Engineer: What surface does this antibody Fv cover on its target, an ArsR family transcriptional regulator from Euryarchaeota?

The target is: MELKKLMENRLLGNPIRLAIMLYLLTRRRVLFKDLQNVLEITPGNLDSHLKSLEEYNYIKRGKILADRPRTAIEITENGVQELVRYMEMLKETLGMSTKI

The starting design is: VH: QVQLQQSGPGLVKPSQTLSLTCTVAGGSITDIDYDWSWIRQPAGKGLEWIGRIGYEMSNNYNPSLKSRVTISVDTSKNQFSLRLSSVTAEDTAVYYCARQSADPLKHGSSFDVWGKGTTVTVSS VL: AIRMTQSPSSLSASVGDRVTITCQASQDILGFLNWYQQKPGKAPKLLIYVASRLHTGVPSRFSGSGFGTDFTFTISSLQPEDIATYYCQQGLYHSATFGQGTKLEIK

Predicted starting complex, target first:
């Protein structure tokens, strides 16, 4: 039962998108370039995954003025909720969601 | 040394809009590492978070107040503001502005700098 | 919406006593729990962030622990200047939530 529910989340079931969301859980707001450097993927690959996450309102993109305009990525409240929900399903699958 | 300087009226009539302003001194309101929040406290009661804004990113409001709240930024004055519409006596409280970390892991999304507070009374 | 419940609502203790306050979240917030001190007529002051880390300048008699939903705040040896109301606050979700507060008095 738990395995089938996990498979239903195609968005977070992708390892790159899961990594993006886990990183953003710990740092709500990051620059595109910093996220790209941490993940070590191409800009096009990262942009494709961010579009998917943004379509479902897991993240938002915005401009931040520093020495020049830069793209920032921020996890949304919905993104936090859905990531936490996904982690609970992982714990249930491992028998870890009950208090010991 | 960031400091928050609050301004705005302490008396508001029922059904009107409460408007408060907070000026950031010794730092920049456009700093990516911070959000800017309003928090209130009725006399003798606990703290209630009203909402936050991150410059040019996103905002979030307390669901119980969302229909009546707007938080905005004026970068030219290094200020952020609260508007709370359709006030009643239940909105009487001390209102604080506060700087909130935008980094849960490093700083817990904590409120590390607070204004001194503005006592707002809603009365005819 | 996530609820934060503190216990007790108030307590009295003597100088030198060990004081413990608890905070329970209605949902898992990992370690993202902060503690504040508020003295009468003053704004709150951050004491502890991320469950257990002391904010700059906070005396070492203050400590915190916990993970998930259950958190504890401790003053190891109560001092006269520790009279205040103490609040917990969850920092995982953008919609910050405070506990109802614990008023600490000294006998």
């Amino acid at each position: 039962m738990e395995l089938k529910k996990l498979m239903e989340n195609r968005l977070l079931g992708n390892p790159i998108r899961l990594a993006i969301m886990l990183y953003l859980l710990t740092r709500r707001r990051v620059l595109f370039k910093d996220l790209q450097n941490v993940l070590e993927i191409t800009p096009g690959n990262l942009d494709s995954h961010l579009k998917s996450l943004e379509e479902y309102n897991y993240i938002k993109r915005g401009k931040i003025l520093a020495d020049r305009p830069r793209t920032a990525i921020e996890i949304t409240e919905n993104g936090v909720q859905e990531l936490v929900r996904y982690m609970e399903m992982l714990k249930e699958t491992l028998g870890m969601s009950t208090k010991i | 040394q960031v400091q928050l300087q609050q301004s705005g009226p302490g008396l508001v009539k029922p059904s009107q809009t409460l408007s408060l302003t907070c000026t950031v001194a010794g730092g920049s309101i456009t700093d990516i590492d911070y959000d800017w929040s309003w928090i209130r406290q009725p006399a003798g009661k606990g703290l209630e978070w009203i909402g936050r804004i991150g410059y040019e990113m996103s905002n979030n409001y307390n669901p119980s107040l969302k229909s009546r709240v707007t938080i905005s930024v004026d970068t030219s004055k290094n200020q952020f503001s609260l508007r709370l519409s359709s006030v009643t006596a239940e909105d009487t409280a001390v209102y604080y502005c506060a700087r909130q970390s935008a980094d849960p892991l490093k700083h817990g999304s904590s409120f590390d700098v607070w204004g001194k507070g503005t006592t707002v009374t809603v009365s005819s | 919406a996530i609820r934060m419940t503190q216990s007790p609502s108030s307590l009295s203790a003597s100088v030198g006593d060990r004081v413990t306050i608890t905070c329970q979240a209605s949902q898992d917030i990992l370690g993202f729990l902060n503690w504040y001190q508020q003295k009468p007529g003053k704004a709150p002051k951050l004491l502890i962030y991320v469950a257990s880390r002391l904010h700059t300048g906070v005396p070492s008699r203050f400590s915190g622990s916990g993970f998930g939903t259950d958190f504890t705040f401790t003053i190891s040896s109560l001092q006269p200047e520790d009279i205040a109301t103490y609040y917990c606050q969850q920092g995982l979700y953008h919609s910050a939530t405070f506990g109802q507060g614990t008023k600490l008095e000294i006998k």

Analyst: It covers a helix end and loop at L25 to R28, strands carrying R29, I64 and E74, and a helix bearing E77 and V80. All structures and binding outcomes here are computed, not measured. Binder residues take H: or L: for the heavy or light chain, target residues have no prefix, and numbering is sequential along each chain.

Engineer: The first step is L:L30V + L:S95R. Does predicted binding go up, down or stay flat?

Analyst: Down. Originally L:L30 grazes L25, while L:S95 hydrogen bonds to E77 through both backbone and side chain. The variant has no reliable pose. Arginine may be too long to replace serine's short hydrogen bond despite its complementary charge, but neither substitution is isolated.

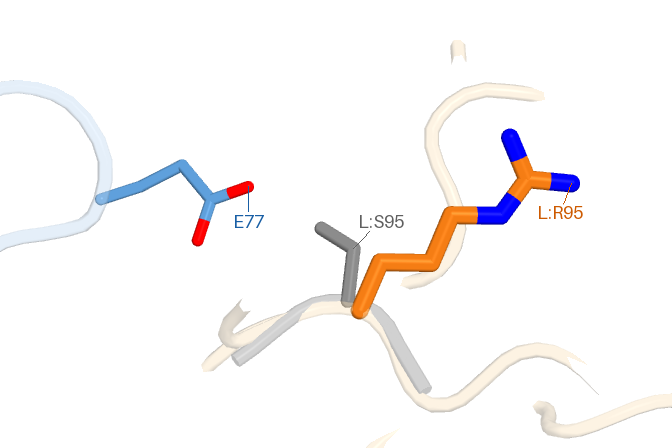
L:S95R beside E77, with the old side chain gray, the new one orange and target residues blue. In every panel, a dashed line is a polar contact in that particular model; the text goes by what most predictions agree on, which may be fewer bonds.

Engineer: If the binder carried H:M57G + L:H94Y, would binding get stronger?

Analyst: No, it is predicted to weaken greatly. H:M57 rests against R29, I64, A72 and E74. L:H94 contacts R28, E74 and T76, hydrogen bonds to the I75 backbone, and bonds to E77 through its own backbone. The variant cannot be placed confidently. Glycine removes methionine's packing surface and tyrosine enlarges a well-surrounded ring, so either could be responsible.

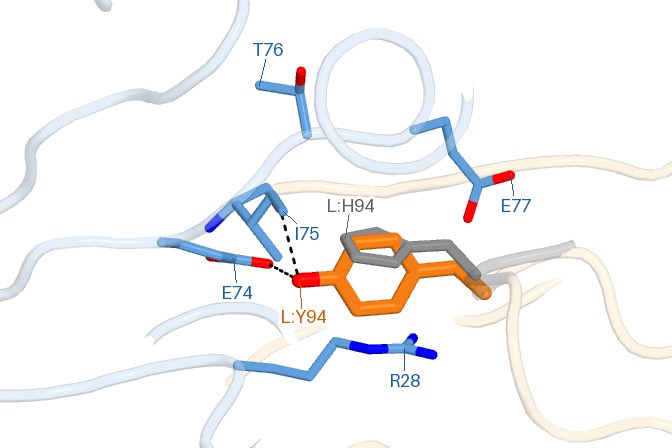
L:H94Y with R28, E74, I75, T76 and E77.

Engineer: Would you call H:D35E + H:R52G a stronger or weaker binder?

Analyst: Weaker, as modelled. H:D35 forms a salt bridge with R29, and H:R52 forms one with E74, matching neighbouring opposite charges on the target. The new contacts are uncertain, but lengthening one partner and removing the other's side chain plausibly disrupts that arrangement.

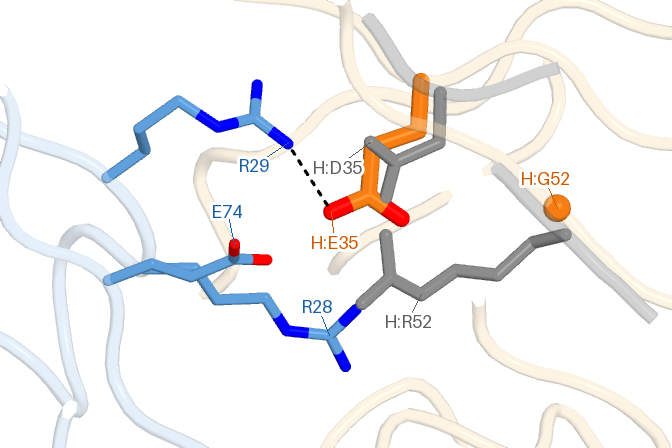
H:D35E + H:R52G with R28, R29 and E74.

Engineer: Suppose H:H107M were introduced. What would happen to binding?

Analyst: Little change is predicted. Neither histidine nor methionine holds a steady target contact. Elsewhere, L:F32 gains packing against T26 and H:K106 no longer sits near the like-charged R27, without a net benefit. The starting design remains the baseline.

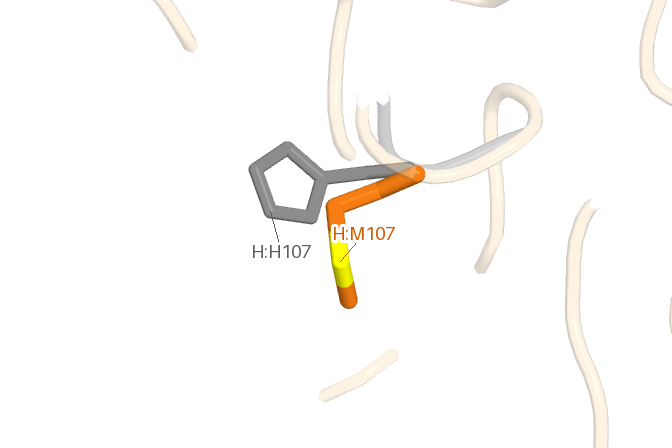
H:H107M, with no target residue close enough to draw.

Engineer: Up, down or flat for H:P104K?

Analyst: Up, in the prediction, and this becomes the baseline. Proline in this heavy CDR3 position leans on R28. Lysine instead hydrogen bonds to the L25 backbone, packs against T26 and makes a backbone-to-backbone hydrogen bond with it. Proline lacks a backbone NH, so the gain may come from new hydrogen bond donors at this helix end, where carbonyls tend to be exposed.

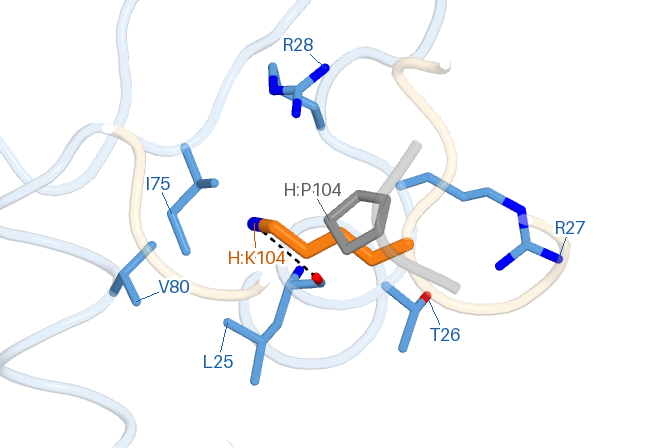
H:P104K with L25, T26, R27, R28, I75 and V80.

Engineer: Would adding L:D28S strengthen binding?

Analyst: No, predicted binding stays about the same. The light CDR1 aspartate forms a salt bridge with K91, whereas serine has no lasting contact. That bridge appears dispensable, but the baseline keeps aspartate.

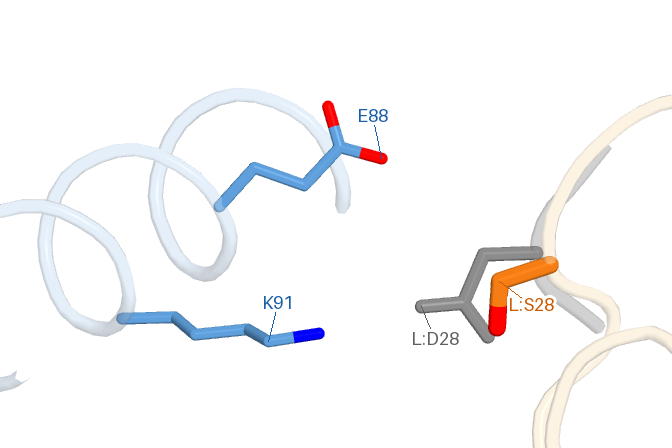
L:D28S with E88 and K91.

Engineer: Does L:H94Y alone make a stronger or weaker binder?

Analyst: Neither; it is predicted to be comparable and is not kept. Tyrosine preserves the hydrogen bonds to I75 and E77 and extends the packing from T76 and E77 to R28, E74 and I75. Meanwhile H:M57 gains contact with I64, and L:L92 loses L25. This tolerance points toward H:M57G as the problem in the earlier pair, although the baseline differs.

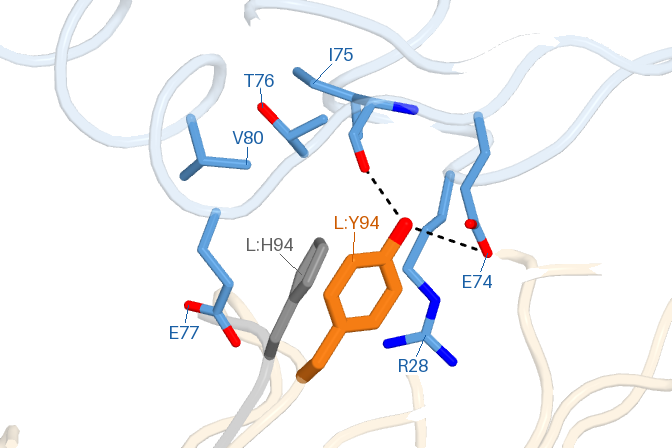
L:H94Y with R28, E74, I75, T76, E77 and V80.

Engineer: Suppose the next step introduces H:Y34F. What happens?

Analyst: Probably little change in modelled binding, so tyrosine stays. Both rings only brush R29 from heavy CDR1, suggesting that the hydroxyl contributes little.

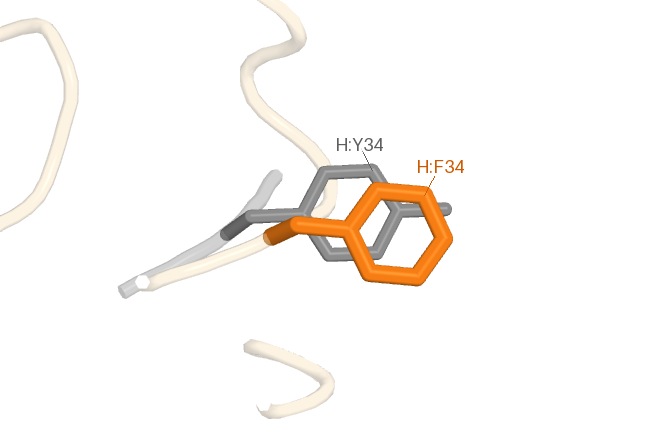
H:Y34F, with no target residue near enough to show.

Engineer: Does L:Y93H send binding up, down or leave it flat?

Analyst: Flat, by prediction. This light CDR3 tyrosine lies against E77, V80 and Q81. Histidine keeps the first two contacts, loses Q81 and adds a hydrogen bond to E77. The smaller ring may trade packing evenly for polar contact. The baseline is unchanged.

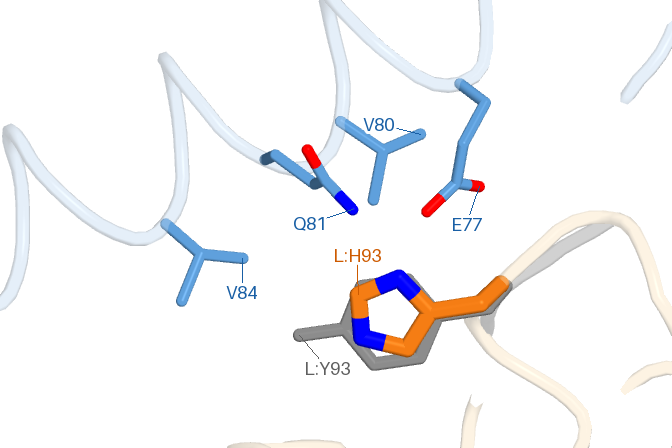
L:Y93H with E77, V80, Q81 and V84.

Engineer: If the binder carried H:N60R, would it bind more strongly?

Analyst: No, it is expected to weaken instead. The heavy CDR2 asparagine has no persistent contact, while arginine brings a positive charge near the target's K60. Repulsion is the likely cost, and the substitution is dropped.

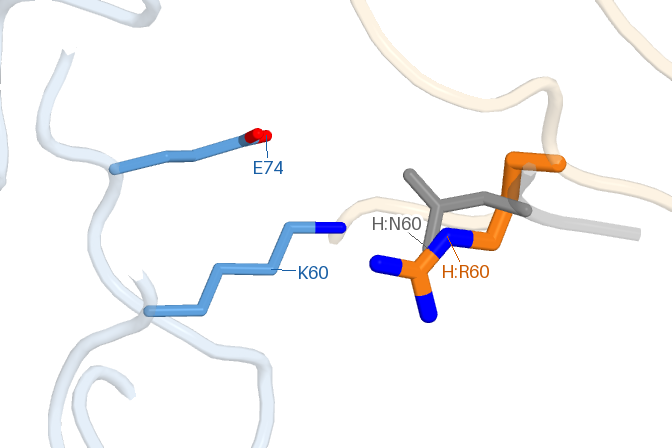
H:N60R with the target's K60 and E74.

Engineer: Stronger or weaker with H:A102Q + L:L92Y?

Analyst: Far weaker, as computed. H:A102 sits against R28, their backbones hydrogen bonded, and L:L92 nestles against L25 and V80. No dependable pose emerges for the variant. Both substitutions add bulk at existing contacts, so either might crowd the interface.

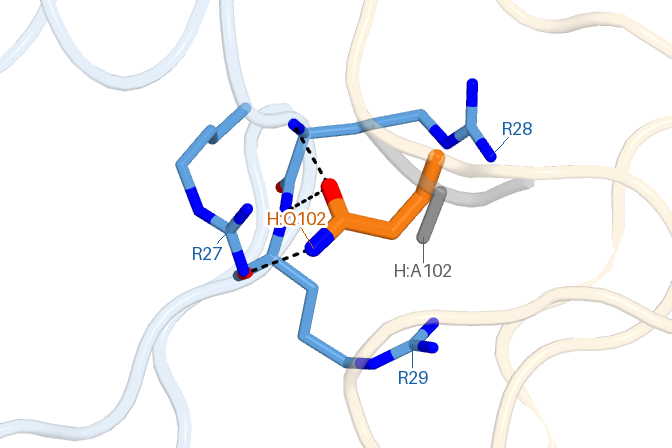
H:A102Q with R27, R28 and R29.

Engineer: Suppose only L:L92Y were introduced. What then?

Analyst: Predicted binding again weakens greatly, with no trustworthy pose. Leucine seems to fit the hydrophobic patch at L25 and V80 in a way that the longer, rigid, polar-tipped tyrosine cannot. This substitution suffices for a large loss, leaving the effect of H:A102Q unknown. Neither is carried forward.

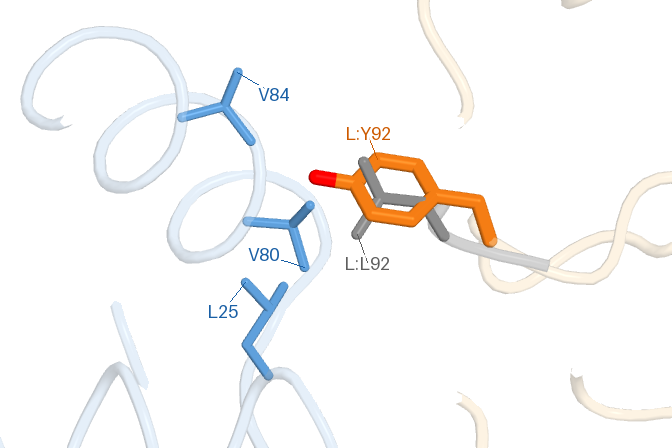
L:L92Y with L25, V80 and V84.

Engineer: Up, down or flat for H:E56Y + L:G91S?

Analyst: Up, as predicted, and both join the baseline. H:E56 packs against L65, whereas tyrosine lies against I64, a hydrophobic partner that may suit a ring. Neither glycine nor serine at L:91 contacts the target steadily, and H:A102 loses its backbone hydrogen bond to R28. The contacts do not settle which substitution helps.

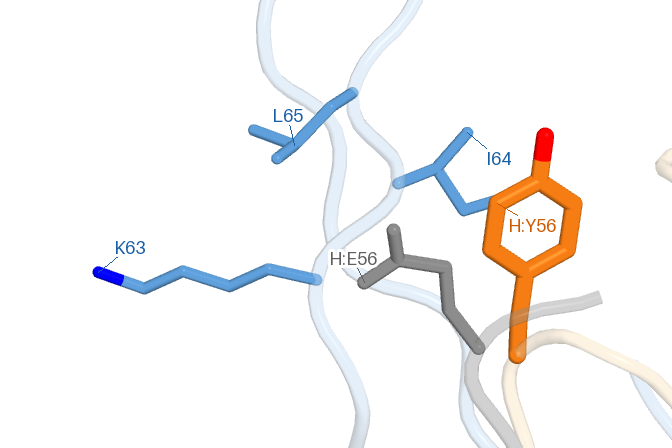
H:E56Y with K63, I64 and L65.

Engineer: If that design carried H:Y56E + H:Q100H, would binding get stronger?

Analyst: No, computed binding stays about the same. The restored glutamate gives up I64 and only skims G62, K63 and L65. Histidine loses H:Q100's faint contact with R28, while H:R52 gains packing there. Either tyrosine matters little or the second substitution compensates, so the previous gain cannot be assigned to tyrosine alone. The baseline holds.

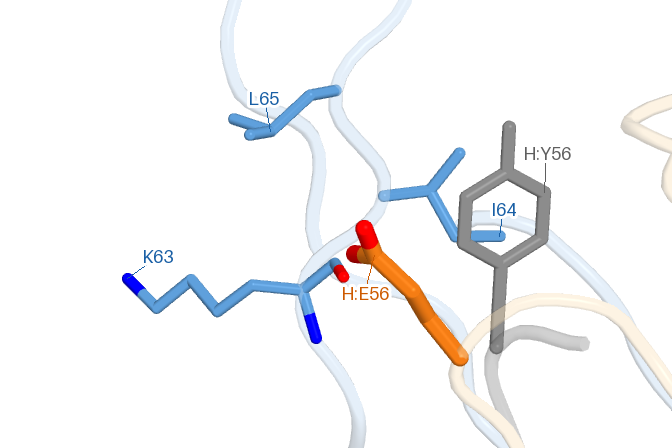
H:Y56E with K63, I64 and L65.

Engineer: With H:G54F, would you call the result stronger or weaker?

Analyst: Much stronger in the prediction, and it is kept. Glycine scarcely reaches R29, while phenylalanine packs against both R29 and I64. The ring probably fills vacant space between heavy CDR2 and the target's strands. Nearby, H:Y34 gains a backbone hydrogen bond to R29, and H:Y56 now packs against L65 and hydrogen bonds to its backbone.

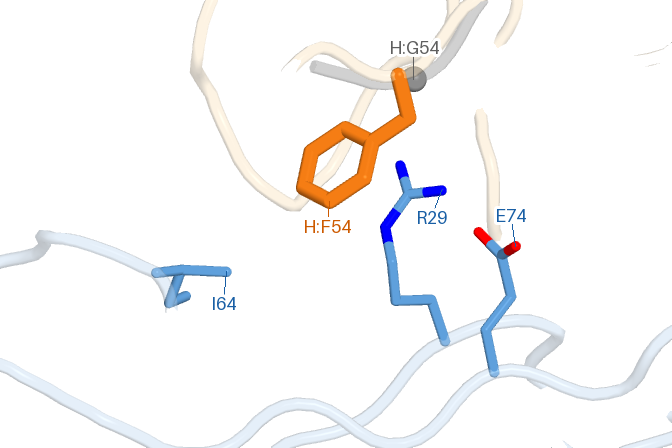
H:G54F with R29, I64 and E74.

Engineer: Which design comes out best overall?

Analyst: The one carrying H:G54F + H:E56Y + H:P104K + L:G91S. It has a confidently modelled interface and is predicted to bind far better than the start.

Its sequence is: VH: QVQLQQSGPGLVKPSQTLSLTCTVAGGSITDIDYDWSWIRQPAGKGLEWIGRIFYYMSNNYNPSLKSRVTISVDTSKNQFSLRLSSVTAEDTAVYYCARQSADKLKHGSSFDVWGKGTTVTVSS VL: AIRMTQSPSSLSASVGDRVTITCQASQDILGFLNWYQQKPGKAPKLLIYVASRLHTGVPSRFSGSGFGTDFTFTISSLQPEDIATYYCQQSLYHSATFGQGTKLEIK

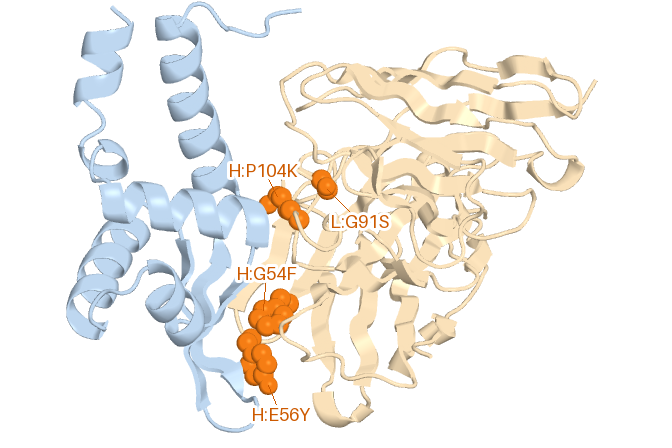
The whole final complex, with the target pale blue, the binder pale orange and side chains that differ from the start as orange spheres.

Engineer: What does this target want from a binder?

Analyst: The predictions favor an aromatic ring at H:54 against R29 and I64, and lysine rather than proline at H:104, hydrogen bonding to the backbone of L25 and T26. H:Y56 and L:S91 are supported only as a pair.

They also favor keeping leucine at L:92 against L25 and V80. Less directly, paired substitutions support the charges of H:D35 and H:R52 opposite R29 and E74, a packing side chain at H:57, and a small hydrogen bonding residue at L:95 beside E77. Histidine and tyrosine are both tolerated at L:93 and L:94.

The clearest things to avoid, in these predictions, are tyrosine's bulk at L:92 and a positive charge at H:60 facing the target's K60.